# Mutating a nanobody against YqfC

The target is sporulation protein YqfC from Heliobacteriaceae: MAWERGKQRLQKALAGFLEMPKDVLLDYPKITMIGNVQLVLENHRGIVEYADERIRVGITGGQLEIIGEQLVLRTILPEELVVEGRIRQLNYFK

The starting nanobody, numbered sequentially rather than by an antibody scheme, is: QVQLVESVGGLVQPGDSLRLSCAASGPTTKPIVTAWFRQVPGKEREFVSHILVTGDTKYADSVEGRFTISRDSAKRTVYLQMNTLAPEDTAAYYCAATFGYFGDDLGEEDYSSWGQGTLVTVSS

Folding the sequences together gives this model.
């Protein structure tokens, strides 16, 4: 009984993974960088904080923190942010 | 936390120009949107103009073409250049700012910092 239940759970987990819709994967933030001078963030959950040396953005699962110098938000769209400046560090929180 | 202080308004003649400024002080976090609103006594406060951190601007129909919003980031100051003023522009003018951004539509309730207001009177 326990062995058969374990096998069924494993088979169910594998079937669930193979059936995962691509939409779920597209909910995660997508970061594209050109060197350390431009960052494009897709699938964001809004801007939490904006300062010269730090930008914090909501994302699925937490926040993304961008640390650097002379950071500016060039583009703010519902689905896309563009950050320019001298980017030193990216941190994920939560 | 961040405080906004409008410049002194004034009494002007129809056709005159006047520039208002809105200076930020306190913590150095930058506003995502800074806006001007105005209120004629006895009426609801109305949107005048806003400027996004990106530089994008928007104007109410009643002022487009006559008013210009701009920003000097080094001075932490936003300006409203008001040209071709008319008696119907008489109002208390308020600057306001938001430091977060979570959507496209911004109402008065989305602004967390407000100036004290400054009176502009255009004689009739």
């Amino acid at each position: 009984m326990a062995w058969e239940r374990g096998k069924q759970r494993l088979q169910k987990a594998l079937a669930g993974f193979l059936e995962m819709p691509k939409d779920v994967l597209l909910d995660y933030p997508k970061i594209t960088m050109i060197g350390n001078v431009q960052l494009v963030l897709e699938n964001h959950r809004g801007i939490v904080e904006y300062a010269d040396e730090r930008i914090r953005v909501g994302i699925t699962g937490g926040q993304l923190e961008i640390i650097g110098e002379q950071l500016v938000l060039r583009t703010i769209l519902p689905e896309e942010l563009v950050v320019e400046g001298r980017i030193r560090q990216l941190n994920y929180f939560k | 936390q961040v405080q906004l202080v409008e410049s002194v308004g004034g009494l002007v003649q129809p056709g005159d120009s006047l520039r208002l400024s809105c200076a930020a002080s306190g913590p150095t976090t930058k506003p995502i949107v800074t806006a001007w609103f105005r209120q004629v006594p006895g009426k609801e406060r109305e949107f005048v103009s806003h400027i996004l951190v990106t530089g994008d601007t928007k104007y109410a129909d009643s002022v487009e073409g006559r008013f210009t919003i701009s920003r000097d980031s080094a001075k932490r100051t936003v300006y409203l250049q008001m040209n071709t003023l008319a008696p119907e522009d008489t109002a208390a003018y308020y600057c306001a700012a938001t430091f977060g951004y979570f959507g496209d539509d911004l109402g008065e309730e989305d602004y967390s910092s407000w100036g004290q207001g400054t009176l502009v009177t255009v004689s009739s």

All structures and effects on binding described here are computed, not measured.

## Candidate 1

What do the binder mutations V53M, F99K and G100R do to the starting design?

They are predicted to weaken binding greatly. Binder V53 originally rests against target Y50 and L73, while F99 and G100 graze target V48 and I47, respectively. The mutant cannot be placed reliably, but long, charged side chains may suit these nonpolar neighbours poorly.

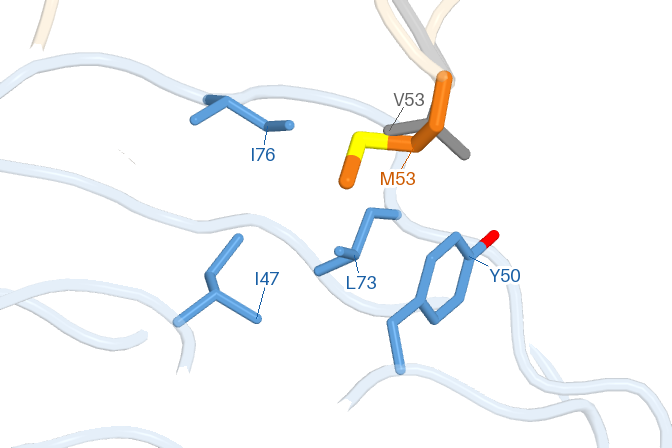
V53M near target I47, Y50, L73 and I76, with the old side chain gray, the new one orange and target residues blue. Each close-up shows one of several predicted models, with close polar atoms joined by dashes; the text counts only contacts that most of the models share.

## Candidate 2

What does G100V do alone?

It is predicted to be neutral, so the starting sequence remains the working design. In CDR3, valine trades glycine's faint contact with target I47 for packing against V48, without an evident benefit.

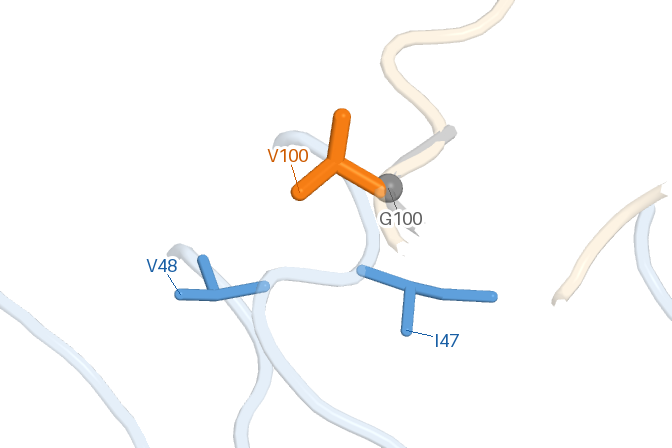
G100V beside target I47 and V48.

## Candidate 3

How does CDR3 respond to G100P, Y101W and F102N?

Predicted affinity is lower. Binder Y101 normally makes a backbone hydrogen bond with target I47 and lies against I47 and I76, while F102 covers target G46 and I47. No dependable pose emerges, so distortion by proline or loss of the phenyl ring is only a possible cause.

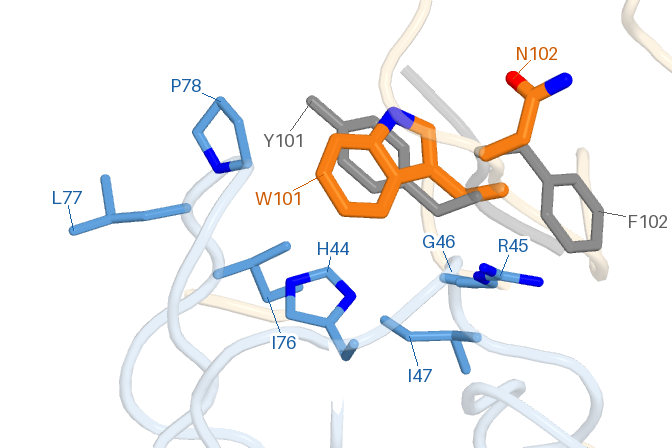
Y101W and F102N near target H44 to I47 and I76 to P78.

## Candidate 4

What follows from T54V in CDR2?

This mutation is predicted to be beneficial and enters the working design. Threonine contacts target T75 and I76; valine also reaches L73 and R74, and binder F102 gains target V48. Replacing a hydroxyl with a methyl preserves the branched shape and probably suits the nonpolar surface around target L73 and I76.

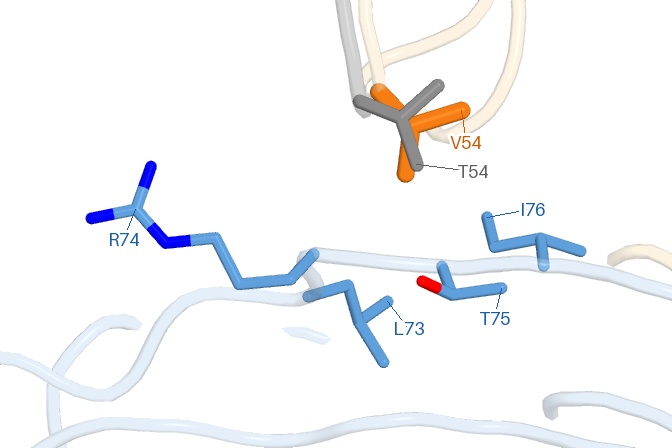
T54V beside target L73, R74, T75 and I76.

## Candidate 5

How do T29D, F99M and G100I fare together?

They come out far behind in the prediction. Binder D29 brings a negative charge close to target E49, suggesting repulsion where threonine made only light contact. M99 stays peripheral and I100 meets target V48, but binder Y101 and F102 lose their packing against target I47, and F102 also leaves V48.

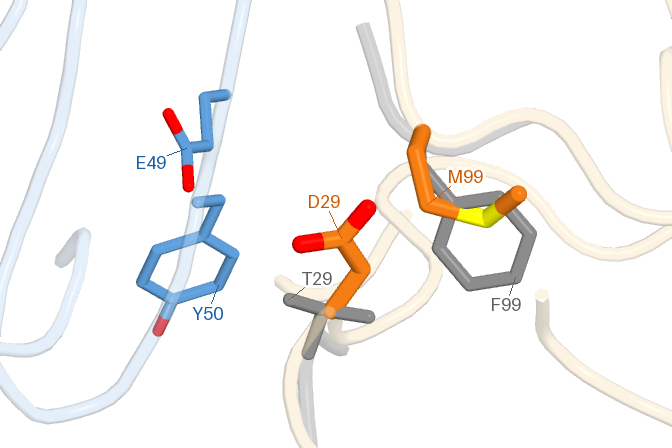
T29D and F99M near target E49 and Y50, with the old binder laid onto the new pose.

## Candidate 6

What is the effect of K30V, F99W and Y101L?

The combination is predicted to be strongly deleterious. Binder K30 pairs its backbone with target Y50 and forms a salt bridge to D52, a bridge valine cannot make. Leucine also removes the ring lying against target I47 and I76, while tryptophan adds bulk near V48. Any of these could matter, since the new arrangement is uncertain.

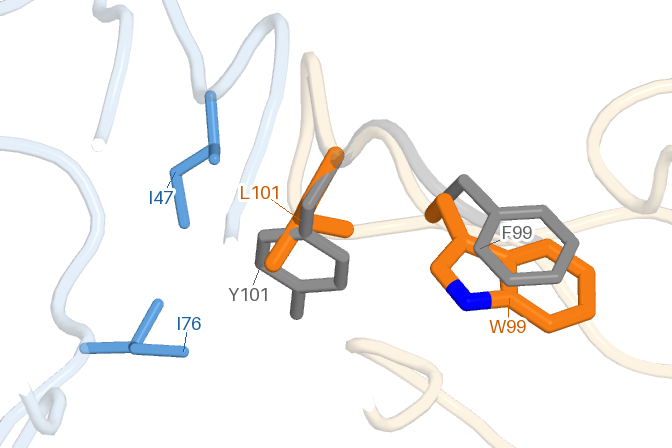
Y101L and F99W with target I47 and I76.

## Candidate 7

What happens with I32L, F99L and G100V?

Predicted affinity is higher, and all three join the working design. Binder L32 keeps isoleucine's contacts with target I47 and Y50, L99 remains at the margin, and V100 settles against target V48. Binder K30 gains target A51, although Y101 and F102 lose packing against target I47. G100V was neutral earlier, so the benefit may involve the leucines or the combination.

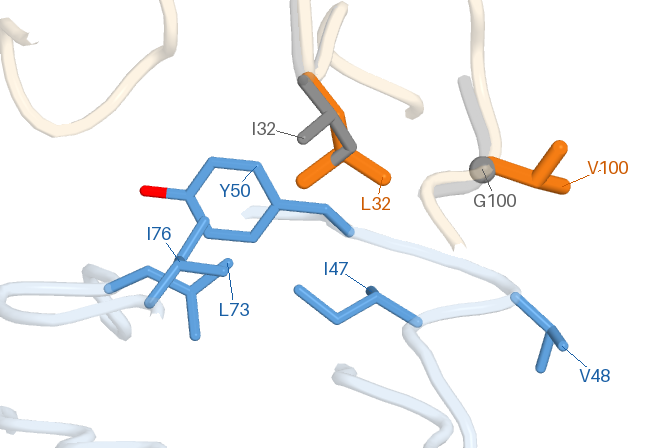
I32L and G100V with target I47, V48, Y50, L73 and I76.

## Candidate 8

Where do T28K, T29S and D104P leave the binder?

It comes out ahead in the prediction and becomes the working design. Binder residue 28 still brushes target Y50 and A51 but no longer D52 and E53, and S29 keeps threonine's light contacts. Residue 104 has no lasting contact before or after. A more positive binder might suit this acidic stretch, but the contacts do not explain the gain.

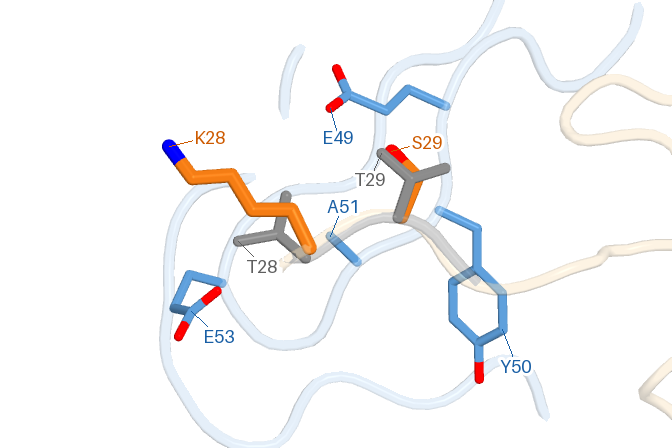
T28K and T29S near target E49, Y50, A51 and E53.

## Candidate 9

How do L32I, V53T and Y101L compare with the working design?

They are predicted to weaken binding. Binder I32 retains target I47 and Y50, and T53 meets target L73 as well as Y50. L101 preserves the backbone bond to target I47 but loses I76. That loss may outweigh binder K30's new contacts with target D52 and L71, though no mutation is isolated.

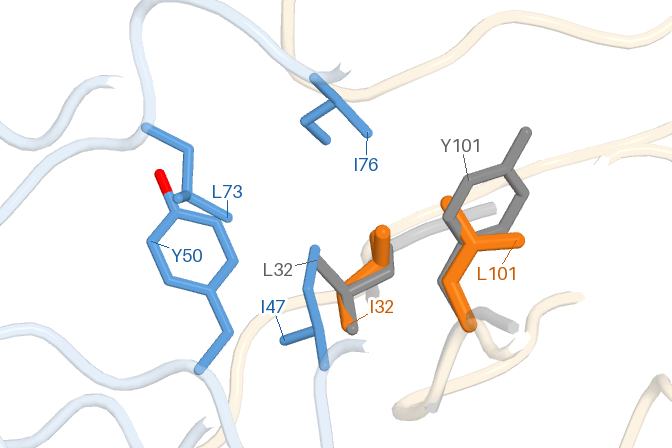
L32I and Y101L with target I47, Y50, L73 and I76.

## Candidate 10

What does V54D do?

Predicted affinity is much lower. Aspartate keeps target T75 and I76 and hydrogen bonds to the I76 backbone, but gives up L73 and R74. Burying a charge here probably costs more than is recovered, even with extra packing by binder V53 and a salt bridge from K28 to target E53.

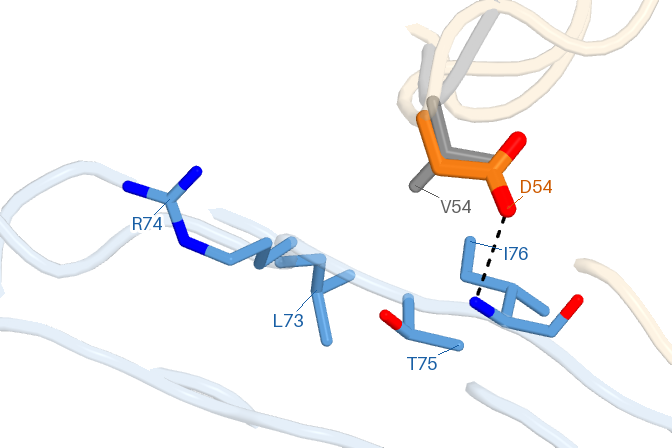
V54D beside target L73, R74, T75 and I76.

## Candidate 11

How does L32W in CDR1 fare?

It is predicted to be highly deleterious. Leucine nestles against target I47 and Y50, whereas the tryptophan variant has no trustworthy placement. The double ring is plausibly too large for this space.

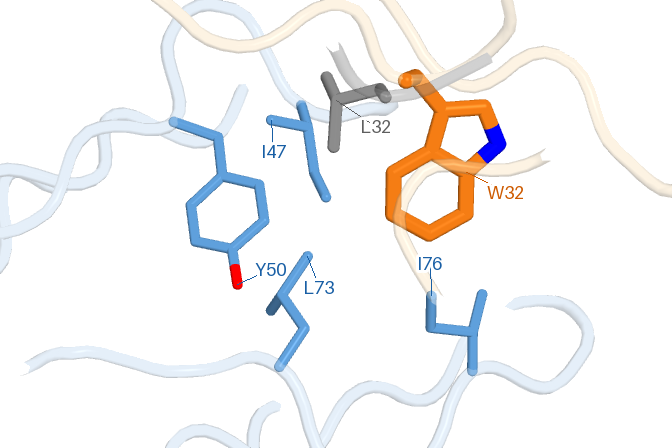
L32W near target I47, Y50, L73 and I76.

## Candidate 12

What comes of S29Y, V53L and V100I?

This candidate falls far behind in the prediction. Beforehand, binder S29 skims target E49 to A51, V53 meets target Y50, and V100 meets target V48. Each side chain grows, so crowding is possible, but the modelled complex is too uncertain to show it.

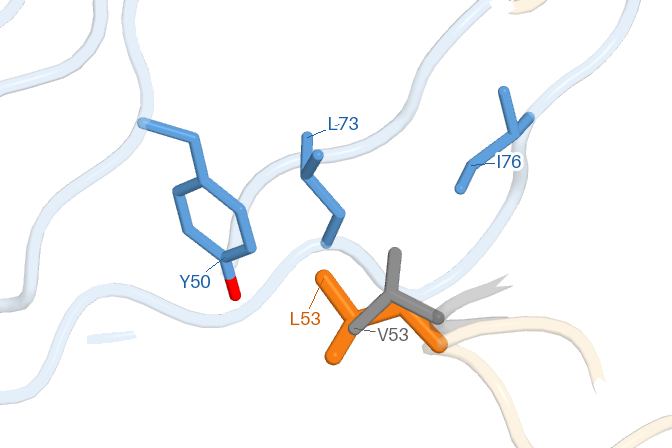
V53L near target Y50, L73 and I76.

## Candidate 13

What about P31F, V53Y and V100L?

Binding is predicted to weaken sharply. Binder P31 only grazes target Y50 but may help shape CDR1, and the valines against target Y50 and V48 give way to bulkier residues. Without a reliable pose, loop distortion and crowding both remain conjecture.

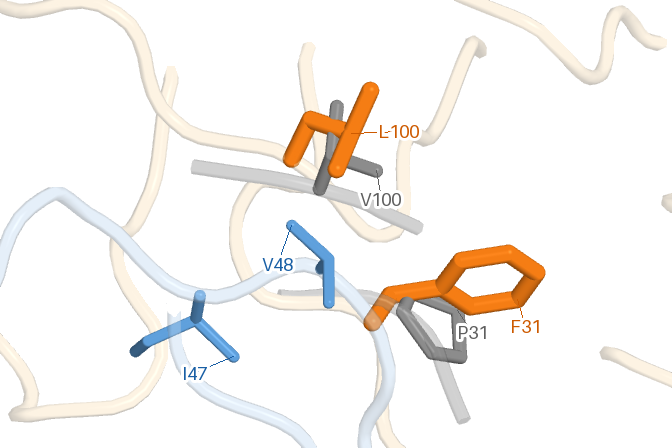
V100L and P31F with target I47 and V48, the variant laid onto the earlier design's pose.

## Candidate 14

How do L32I, L99E and F102G affect the interface?

They leave predicted affinity far lower. Binder I32 keeps target I47 and Y50, but G102 merely brushes target G46, where phenylalanine covered G46 and V48. E99 also puts an acid near target E49. Lost packing and unfavorable charge may both contribute.

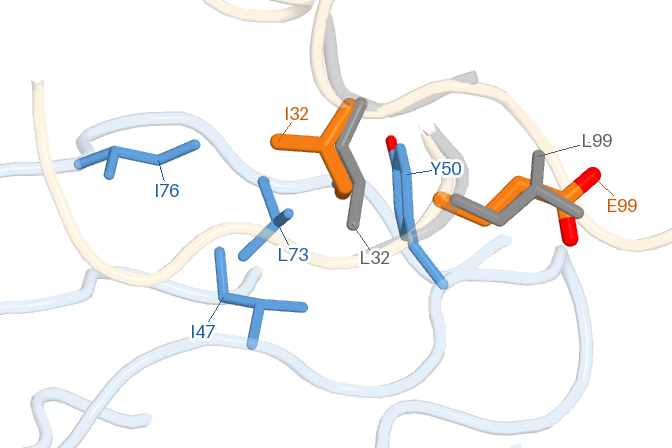
L32I and L99E with target I47, Y50, L73 and I76, the old binder laid onto the new pose.

## Candidate 15

What is the effect of K30R?

The prediction is essentially unchanged, and the working design keeps lysine. Arginine preserves the backbone bond to target Y50 and the salt bridge to D52, adding hydrogen bonds to the A51 and L71 backbones. Either basic residue appears to serve.

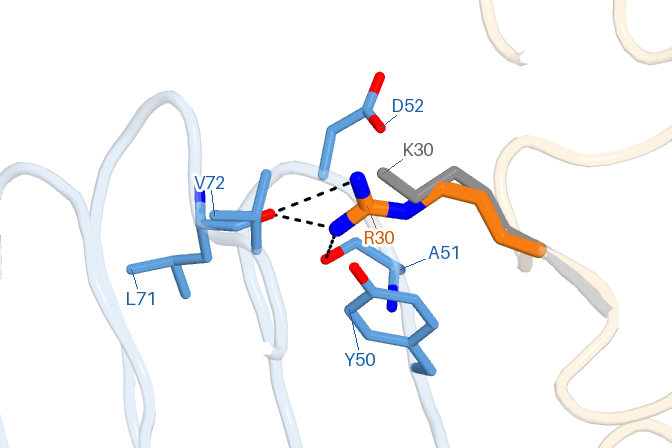
K30R with target Y50, A51, D52, L71 and V72.

## Candidate 16

What happens with K30I, V53A and F102H?

Together they are predicted to be deleterious. Binder I30 keeps the backbone bond to target Y50 but loses the D52 salt bridge, while A53 still reaches Y50. H102 exchanges packing against target G46 and V48 for a hydrogen bond to the R45 backbone. The missing charge pair and nonpolar cover are both plausible causes.

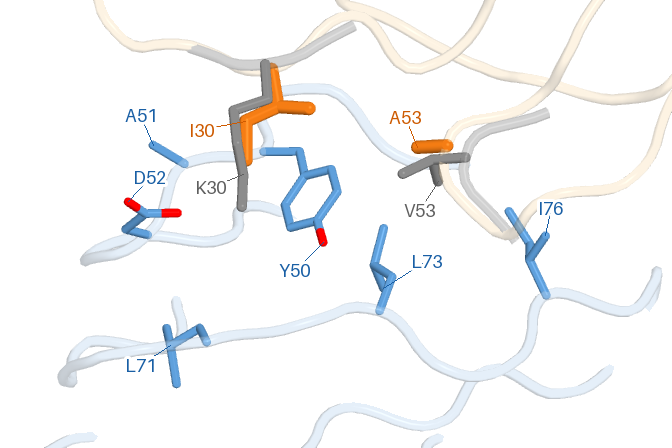
K30I and V53A with target Y50, A51, D52, L71, L73 and I76.

## Candidate 17

How do S29Y, V54F and F102N fare?

They come out far behind in the prediction, with no dependable binding geometry. Phenylalanine may overfill valine's place against target L73 to I76, and asparagine removes the ring over target G46 and V48. Added bulk at binder position 29 could also contribute.

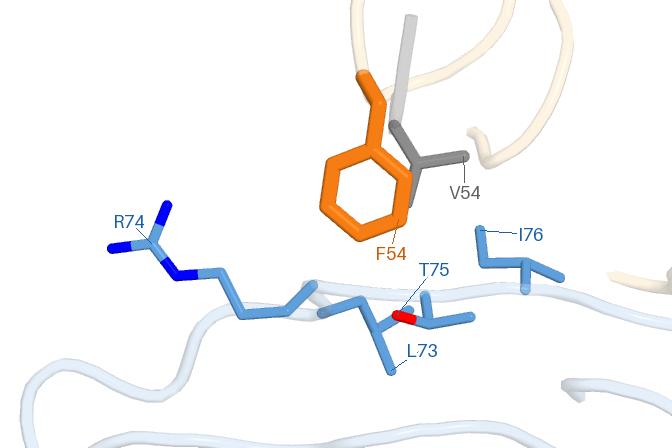
V54F beside target L73, R74, T75 and I76.

## Candidate 18

What follows from S29E, L32F and Y101A?

Much lower affinity is predicted, and the binder's position is unresolved. Possible reasons include a new acid near target E49, a bulky ring replacing leucine against target I47 and Y50, and removal of the tyrosine that reaches target I76.

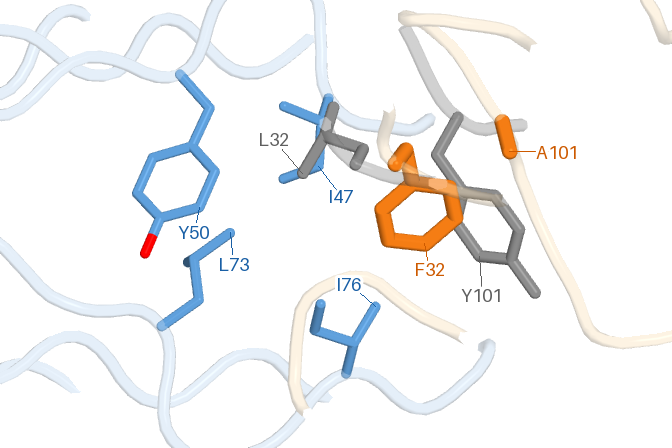
L32F and Y101A with target I47, Y50, L73 and I76.

## Candidate 19

What does Y101E do alone?

It is predicted to weaken binding severely. Glutamate holds neither tyrosine's backbone bond to target I47 nor its contact with I76. The binder shifts: F102 moves onto target I76, K30 loses target A51, and V54 loses target L73 and R74. This suggests that even a backbone bond depends on a side chain suited to its surroundings.

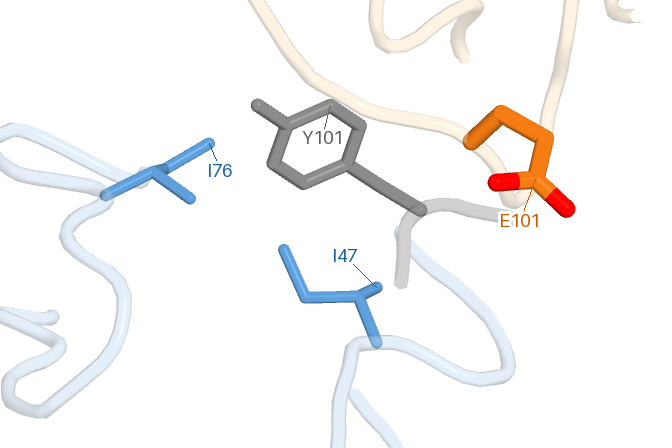
Y101E near target I47 and I76.

## The resulting design

Candidate 8 is the best overall, with predicted affinity far higher than at the start. It carries T28K, T29S, I32L, T54V, F99L, G100V and D104P.

Its sequence is: QVQLVESVGGLVQPGDSLRLSCAASGPKSKPLVTAWFRQVPGKEREFVSHILVVGDTKYADSVEGRFTISRDSAKRTVYLQMNTLAPEDTAAYYCAATLVYFGPDLGEEDYSSWGQGTLVTVSS

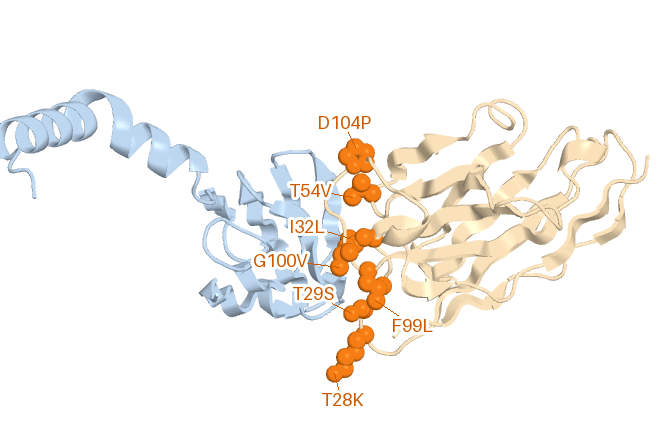
The final complex, with the target pale blue, the binder pale orange and side chains that differ from the start as orange spheres.

## What YqfC wants from a binder

The predictions favor backbone hydrogen bonds from binder positions 30 and 101 to target Y50 and I47, surrounded by closely fitted nonpolar side chains. Lysine or arginine at 30 pairs with target D52. Binder L32 covers target I47 and Y50, while compact valines at 53 and 100 meet target Y50 and V48. Valine at 54, against target L73 to I76, is the only predicted gain traced to a single mutation. The aromatic binder residues Y101 and F102 appear worth keeping, the first for target I76 and the second for G46 and V48.

The predictions disfavor acids at binder positions 54 and 101 and tryptophan at 32. Combined mutations also caution, less directly, against acids at 29 or 99 near target E49, and against side chains larger than valine at 53, 54 and 100. Additional hydrogen bonds do not by themselves ensure higher predicted affinity.